The binder covers a mostly helical surface of an ANTAR domain-containing protein from Nocardioides. The site takes in a short loop, the helix that follows it, where hydrophobic side chains lie among charged ones, and the target's C-terminal end. The binder is a nanobody of 120 residues, numbered sequentially along its chain rather than by an antibody scheme. All structures and binding outcomes here are computed predictions, and none has been measured.

Target sequence: MAIINEKSAADLETVNTQLQRALDSRVVLEQAKGIVANAGEVNVRDAFVLLRHYARDHGRKLTDVAAEVVSRDLRSTTVLEHARARLS

Starting nanobody: QVKLQQSGGGLVQPGGSLRLSCAASESISNAIFMGWYRQAPGNQRELVATISGRRRIKYADSVKGRFTISRDNAKNTVYLQMNNLEPGDTAVYYCNLLRVDDDEEPRNYWGQGTQVTVSS

The predicted pose of the binder on its target:
């Protein structure tokens, strides 16, 4: 007799949801890197460094910043200019 | 670490020309951006010109058609050719390098500044 444990099935669903969210966040980050690299005509590695730098300086999660770049709520030029506009 | 040594400023008549140079102590081939900024007394600094690692060039509207940025990777030097100078171009000019250092952090390096004075 195969009795499905309701707790085990809920645990598996929770893990699957967490895995899907992690994959979605990675895709969004790669998209944001591409957008910034294209806008600044810089390589993708440098675009990642600039995104990470922006997120760190604003105390924000990198994946949240990336999502805003993809959605256009944060302009890629703002990310690029953040690094260049630090003369004080 | 990286030192930027500027040269080429001075006093010039309106309509005249100057060329600014900025020599880096290390290779500039890995620069994210290089550029020129200027600051007149009592004003905030403003961007004059930038060139990206893939050679995309941008100019401030006030200098378009008069100024030309260029770079020579073999000499680790960036230039600003300034033609048809106006009194409003009077400022201290700073060169800037943005690059990723060995610790994977982006850092800005600034030259010491050079005075450009277009006669009054």
């Amino acid at each position: 007799m195969a009795i499905i444990n309701e707790k085990s099935a809920a645990d598996l669903e929770t893990v699957n949801t967490q895995l899907q969210r992690a994959l979605d966040s990675r895709v969004v980050l790669e998209q944001a890197k591409g957008i910034v690299a294209n806008a600044g005509e810089v390589n993708v590695r440098d675009a990642f460094v600039l995104l990470r730098h922006y997120a760190r300086d604003h105390g924000r999660k990198l994946t949240d910043v990336a999502a805003e770049v993809v959605s256009r709520d944060l302009r890629s030029t703002t990310v690029l200019e953040h690094a260049r506009a630090r003369l004080s | 670490q990286v030192k930027l040594q500027q040269s080429g400023g001075g006093l010039v008549q309106p309509g005249g020309s100057l060329r600014l140079s900025c020599a880096a102590s290390e290779s500039i081939s890995n620069a994210i951006f290089m550029g020129w900024y200027r600051q007149a007394p009592g004003n905030q600094r403003e961007l004059v010109a930038t060139i990206s690692g893939r050679r995309r060039i941008k100019y401030a509207d006030s200098v378009k058609g008069r100024f030309t940025i260029s770079r020579d990777n073999a000499k680790n030097t960036v230039y600003l050719q300034m033609n048809n100078l106006e009194p409003g171009d009077t400022a201290v000019y700073y060169c800037n390098l943005l690059r990723v250092d060995d610790d994977e952090e982006p850092r800005n390096y600034w030259g010491q500044g050079t005075q450009v004075t277009v006669s009054s």

In the starting model, CDR1 sets I32 against target D46 and L50, and F33 against target V42, L80 and R84. CDR2 runs beside target A39 to V42, CDR3 lies along the helix from target V49 to R56, and framework residues reach the C-terminal tail. Each variant is built on the working design, the best so far, and is compared with it.

If P106->G/N108->D is engineered into CDR3, the target is predicted to find the nanobody a looser partner. The proline rests against target V49 and H53, whereas glycine offers only a backbone hydrogen bond to H53. Position 108 trades its hydrogen bond to the backbone of target A83 for a salt bridge with target R86, and binder F33 moves from target V42 and L80 toward L50 and A83. Losing the rigid proline ring may matter, but the effects of the substitutions cannot be separated here.

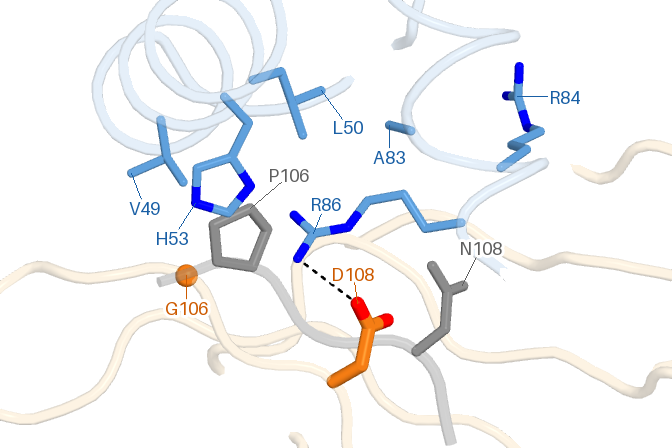
P106->G/N108->D near target V49, L50, H53, A83, R84 and R86, with old side chains in gray, new ones in orange and target residues in blue. The close-ups each come from a single predicted structure, whose polar contacts are dashed; only those that persist from model to model count as bonds in the text.

If P106->A is introduced alone, the predicted verdict is impaired binding. Alanine makes a backbone hydrogen bond to target R86 but gives up the contacts with V49 and H53. Binder F33 also leaves target L80, and binder R45 leaves target L87. Proline probably both covers the helix and holds the loop in shape, and it stays in the working design.

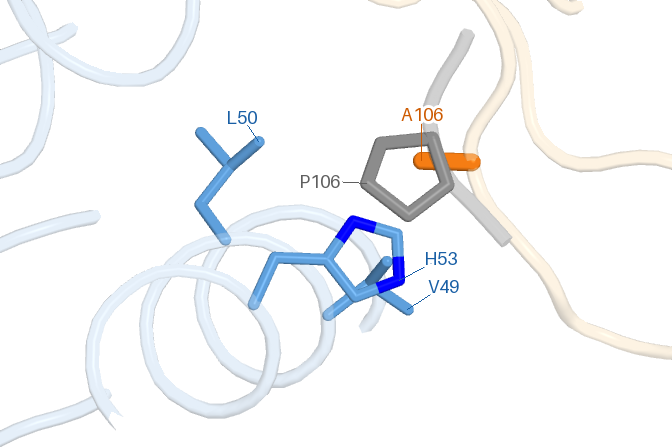
P106->A beside target V49, L50 and H53.

Versus the working design, L98->M in CDR3 is predicted to bind worse. Leucine touches target A83, and methionine keeps that contact while also reaching target L50. The contacts do not explain the decline, although a more flexible side chain generally costs more to hold in place.

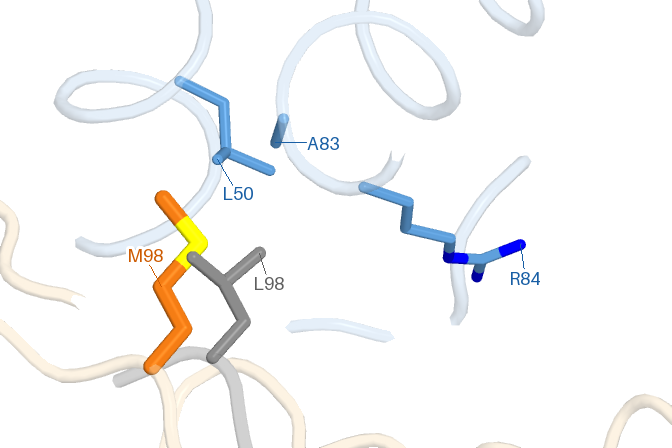
L98->M with target L50, A83 and R84.

If V100->L is tested, it is expected to come out behind the working design. This CDR3 valine sits against target V49, and with leucine the model cannot settle on a reliable binding arrangement. The longer side chain may fit poorly against the helix, but there are no dependable new contacts to confirm that.

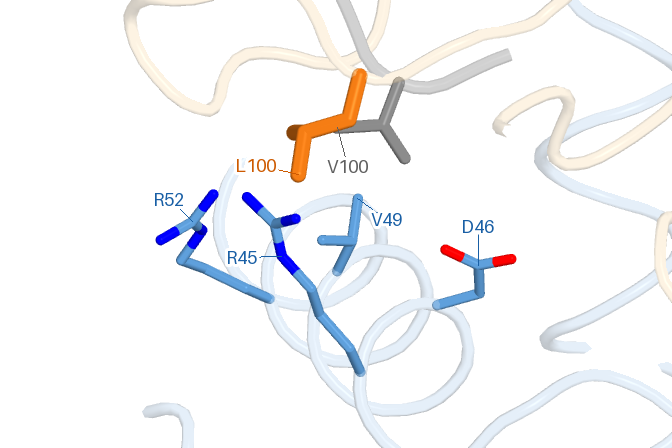
V100->L near target R45, D46, V49 and R52.

For F33->L in CDR1, the prediction is far looser binding than the working design. The phenyl ring lies among target V42, L80 and R84, bridging the short loop and the C-terminal region. The leucine variant has no trustworthy placement on the target. Since leucine is also hydrophobic, the ring's size and flat shape are probably what this spot needs.

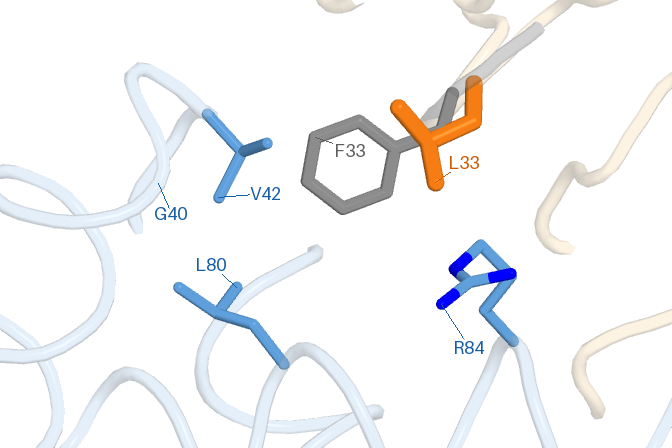
F33->L among target G40, V42, L80 and R84.

With V100->N/E105->A built into CDR3, the target is expected to hold the nanobody less tightly. Asparagine still meets target V49, though it puts a polar amide against a nonpolar side chain. Alanine loses the glutamate's salt bridge with target R56 and only grazes H53. Either change could account for the loss.

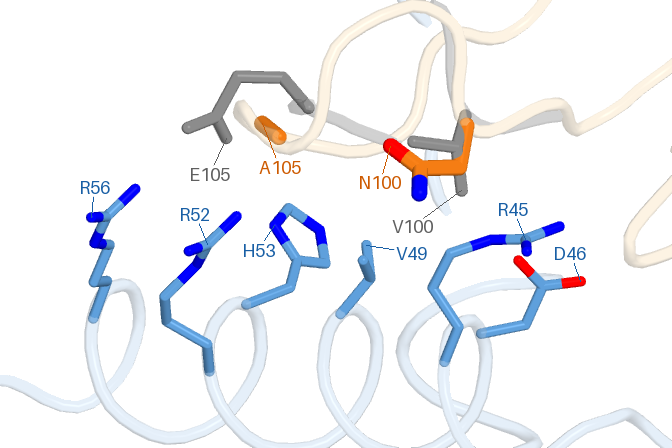
V100->N/E105->A along target R45, D46, V49, R52, H53 and R56.

If R54->Q is introduced in CDR2, the computed verdict is essentially no change. Glutamine lies against target E41 and V42 just as arginine does. The positive charge therefore seems to add little, despite the acidic neighbour. R54 stays, and the working design is still the starting sequence.

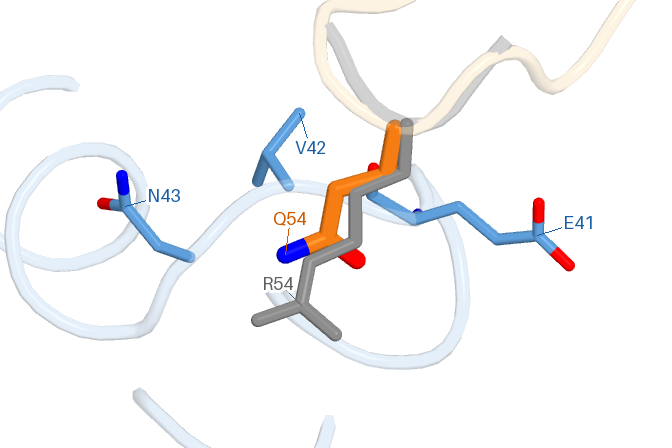
R54->Q beside target E41, V42 and N43.

Compared with the working design, I32->V/N108->H binds better in the prediction. In CDR1, the smaller valine keeps its contact with target D46 but does not reach L50 in this model. In CDR3, histidine preserves the hydrogen bond to the backbone of target A83. Further changes appear in CDR2, where S52 gains a hydrogen bond to the backbone of target G40 and binder R56 comes against that same glycine. Binder K58 now rests against target R84 without the earlier close approach of their positive charges. The gain may come from a better seating of the whole interface, and neither substitution can be credited alone. Both enter the working design.

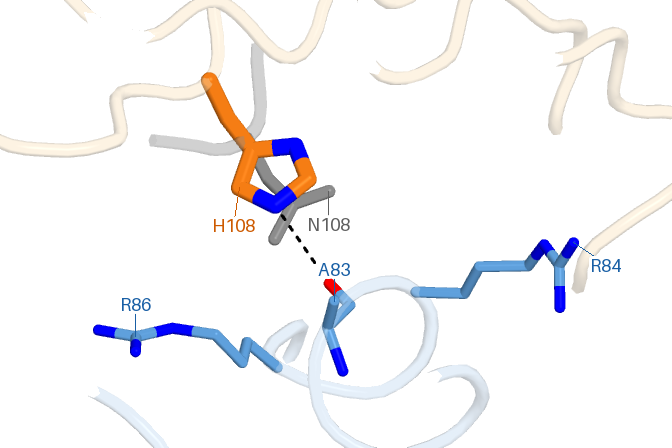
N108->H with target A83, R84 and R86.

If V32->Y/K58->Y is tested, it is predicted to fall far behind the working design. Residue 32 leaves target D46 for V42, L50 and L80, while residue 58 loses its salt bridge with target E81 and its contact with R84, finding no stable replacement. The nanobody shifts on the target. New backbone hydrogen bonds form, but binder T50 loses its bond to target R84, and binder S52 its bonds to target G40 and E41. The new hydrophobic contacts apparently do not compensate for disturbing CDR2.

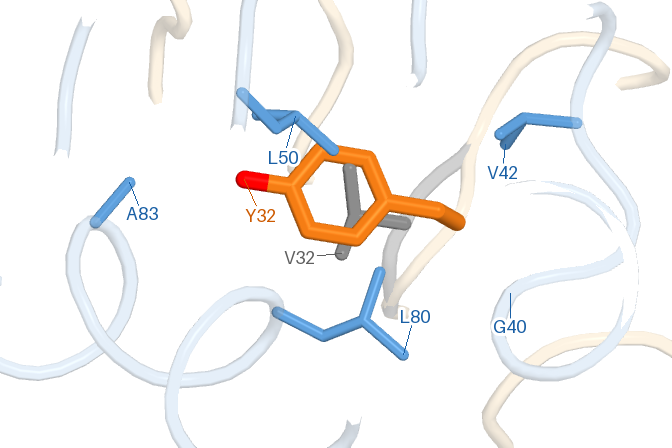
V32->Y near target G40, V42, L50, L80 and A83, with the old binder laid onto the new pose.

For E105->M in CDR3, the model points to looser binding than the working design. Glutamate forms a salt bridge with target R56, which methionine merely brushes. With no other substitution present, the result suggests that the negative charge matters and that a neutral chain of similar reach cannot replace it.

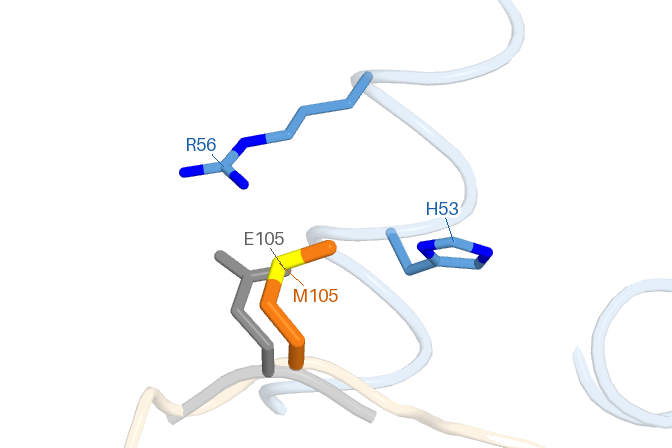
E105->M beside target H53 and R56.

If A31->E is engineered into CDR1, the target is predicted to find it a far looser partner. The alanine has no persistent contact with the target, yet the glutamate variant cannot be placed with confidence. Direct contacts offer no explanation. An effect on the shape of the loop that carries V32 and F33 is one possibility.

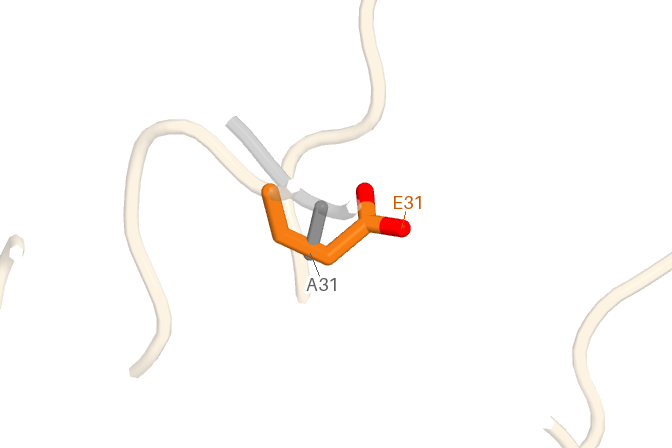
A31->E, with no target residue close enough to be drawn.

Introducing S52->I/G53->R in CDR2 is predicted to impair binding. Serine hydrogen-bonds to the backbone of target G40 and E41, whereas isoleucine, lacking a hydroxyl, simply leans on G40. Arginine contacts target E41 and bonds to its backbone, where glycine hardly touches it. However, binder T50 loses its hydrogen bond to target R84, binder R54 loses its backbone pairing with target E41, and the charge of binder K58 comes close to that of R84 again. The small original residues probably let this loop sit closer.

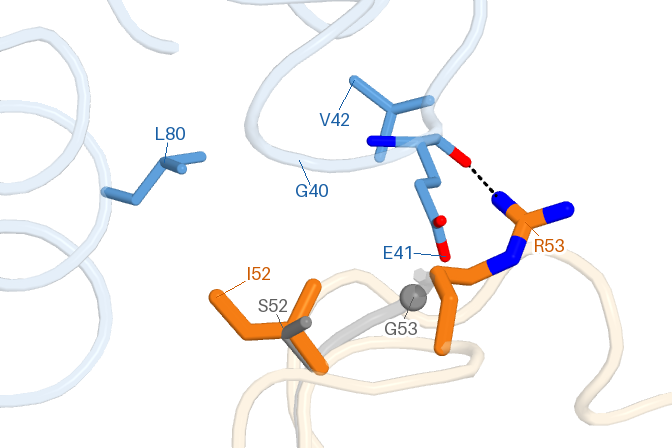
S52->I/G53->R near target G40, E41, V42 and L80, with the old binder laid onto the new pose.

Versus the working design, R56->K in the binder's CDR2 is predicted to bind better. Lysine keeps the hydrogen bond to the backbone of target A39 and the contact with E41, but gives up arginine's contact with G40 and its salt bridge with E41. Elsewhere, framework Y94 gains a contact with target L87. The local contacts do not explain the improvement, though the slimmer side chain may let the nanobody settle better against the tail. K56 joins V32 and H108 in the working design.

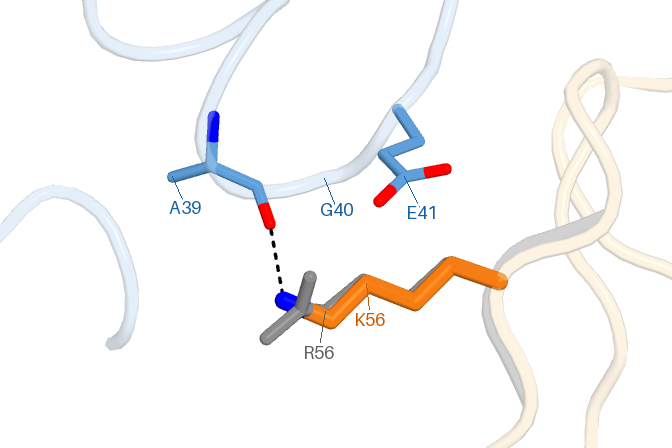
Binder R56->K beside target A39, G40 and E41.

If E105->Y is tested, it is expected to trail the working design. Tyrosine only skims target H53 and R56, and the salt bridge with R56 is gone. In the framework, Y37 moves its hydrogen bond from the backbone of target A85 to that of R84, and Y94 loses target L87. As with alanine and methionine here, the likeliest cost is the missing negative charge.

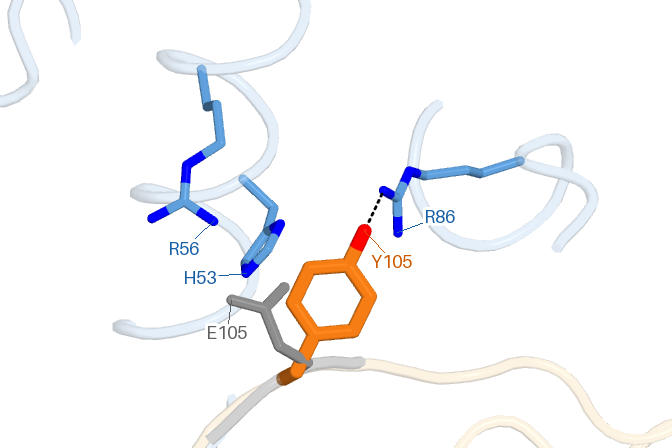
E105->Y with target H53, R56 and R86.

For S52->F/R54->I in CDR2, the forecast is much looser binding than the working design. Phenylalanine reaches target A39 and L80 but cannot make serine's hydrogen bonds to G40 and E41. Isoleucine still touches target E41 and bonds to it through its own backbone. The nanobody changes position, gaining a salt bridge from R55 to target E41 while V32 loses target D46 and F33 loses target V42. Bulk at position 52 is a plausible cause, although this variant does not isolate it.

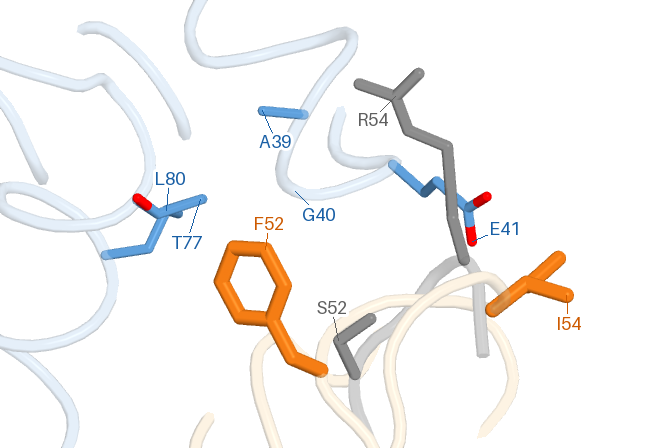
S52->F/R54->I near target A39, G40, E41, T77 and L80, with the old binder laid onto the new pose.

With S52->K/G53->Y engineered into CDR2, the nanobody is predicted to be a far weaker partner for the target. Large side chains replace the serine that bonds to target G40 and E41 and the glycine that just brushes E41. No reliable complex emerges, so the new contacts are unknown. Crowding against the target's loop would fit this result and those of the other variants at these positions.

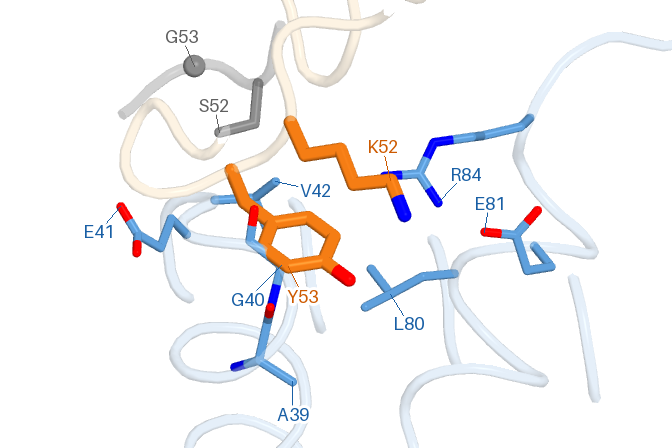
S52->K/G53->Y laid onto the earlier design's pose, near target A39, G40, E41, V42, L80, E81 and R84.

If F33->W is introduced, the predicted verdict is severe impairment. Tryptophan keeps the contact with target R84 but meets A83 in place of V42. Binder V32 also loses target L50, and framework Y37 loses its hold on target A85. Aromatic character alone seems insufficient, and the larger ring probably cannot sit where phenylalanine does.

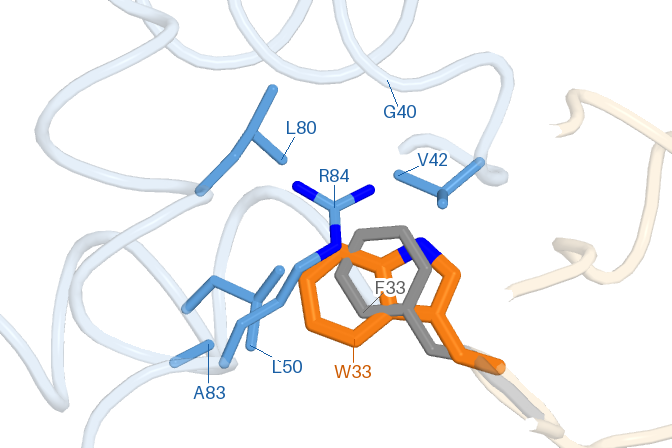
F33->W among target G40, V42, L50, L80, A83 and R84.

Against the working design, V32->K/F33->D binds far worse in the model. Valine contacts target D46 and L50 in the working design, and phenylalanine contacts V42 and R84. The new charges might look complementary to target D46 and R84, but the variant finds no dependable binding position. Stripping the nonpolar cover from target V42 and L50 probably costs more than such charge pairs could repay.

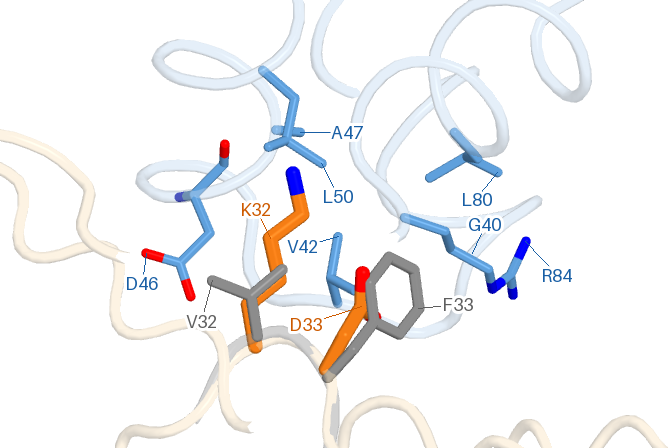
V32->K/F33->D laid onto the earlier design's pose, near target V42, D46, L50, L80 and R84.

If V32->I/F33->Y is tested, it is expected to finish far behind the working design. Isoleucine touches target D46 and L50 as valine does. Tyrosine stays against target R84 and hydrogen-bonds to it, but loses V42. Binder S52 also loses its bond to target G40, Y37 slips from target A85 to R84, and the charge of K58 again approaches that of target R84. Since isoleucine is accommodated in the starting design, the added hydroxyl is the stronger suspect, though it is not tested alone.

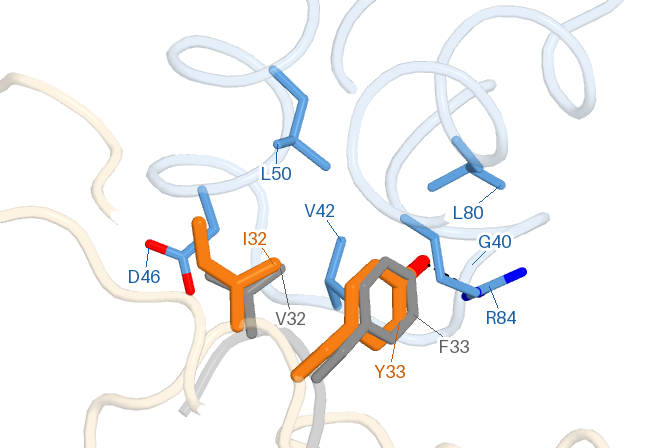
V32->I/F33->Y with target G40, V42, D46, L50, L80 and R84.

The best design carries I32->V/R56->K/N108->H. It is predicted to bind far better than the starting nanobody, and its modelled interface is moderately confident.

Final nanobody: QVKLQQSGGGLVQPGGSLRLSCAASESISNAVFMGWYRQAPGNQRELVATISGRRKIKYADSVKGRFTISRDNAKNTVYLQMNNLEPGDTAVYYCNLLRVDDDEEPRHYWGQGTQVTVSS

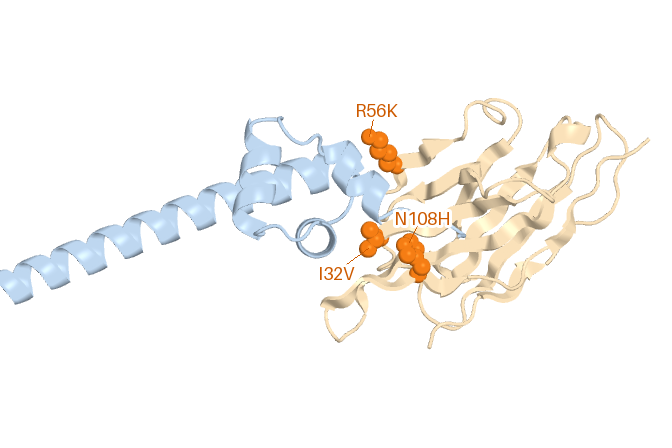
The whole final complex, with the target in pale blue, the binder in pale orange and the side chains that differ from the start as orange spheres.

The predictions favor a binder with closely sized nonpolar side chains in CDR1. Position 33 calls for phenylalanine between target V42 and R84, and position 32 for a compact residue such as valine against target D46 and L50. In CDR2 they favor S52 and G53, with the serine hydroxyl bonding to the backbone of the target's loop, and lysine over arginine at 56. Binder T50 and K58 supply polar contacts to target R84 and E81, while position 54 accepts glutamine about as well as arginine.

In CDR3, the favored residues are L98 against target A83, V100 and P106 over target V49, and an acidic residue at 105 facing target R56. H108, favored in combination with V32, joins framework Y37, R45, Y94 and W110 along the target's C-terminal tail. The predictions argue against resizing F33, putting charges at binder positions 31 to 33, adding bulk at 52 and 53, and removing the proline at 106 or the charge at 105, though some of that evidence comes from paired substitutions. On this surface, a new contact is not expected to help when it comes at the price of those that seat CDR1 and CDR2.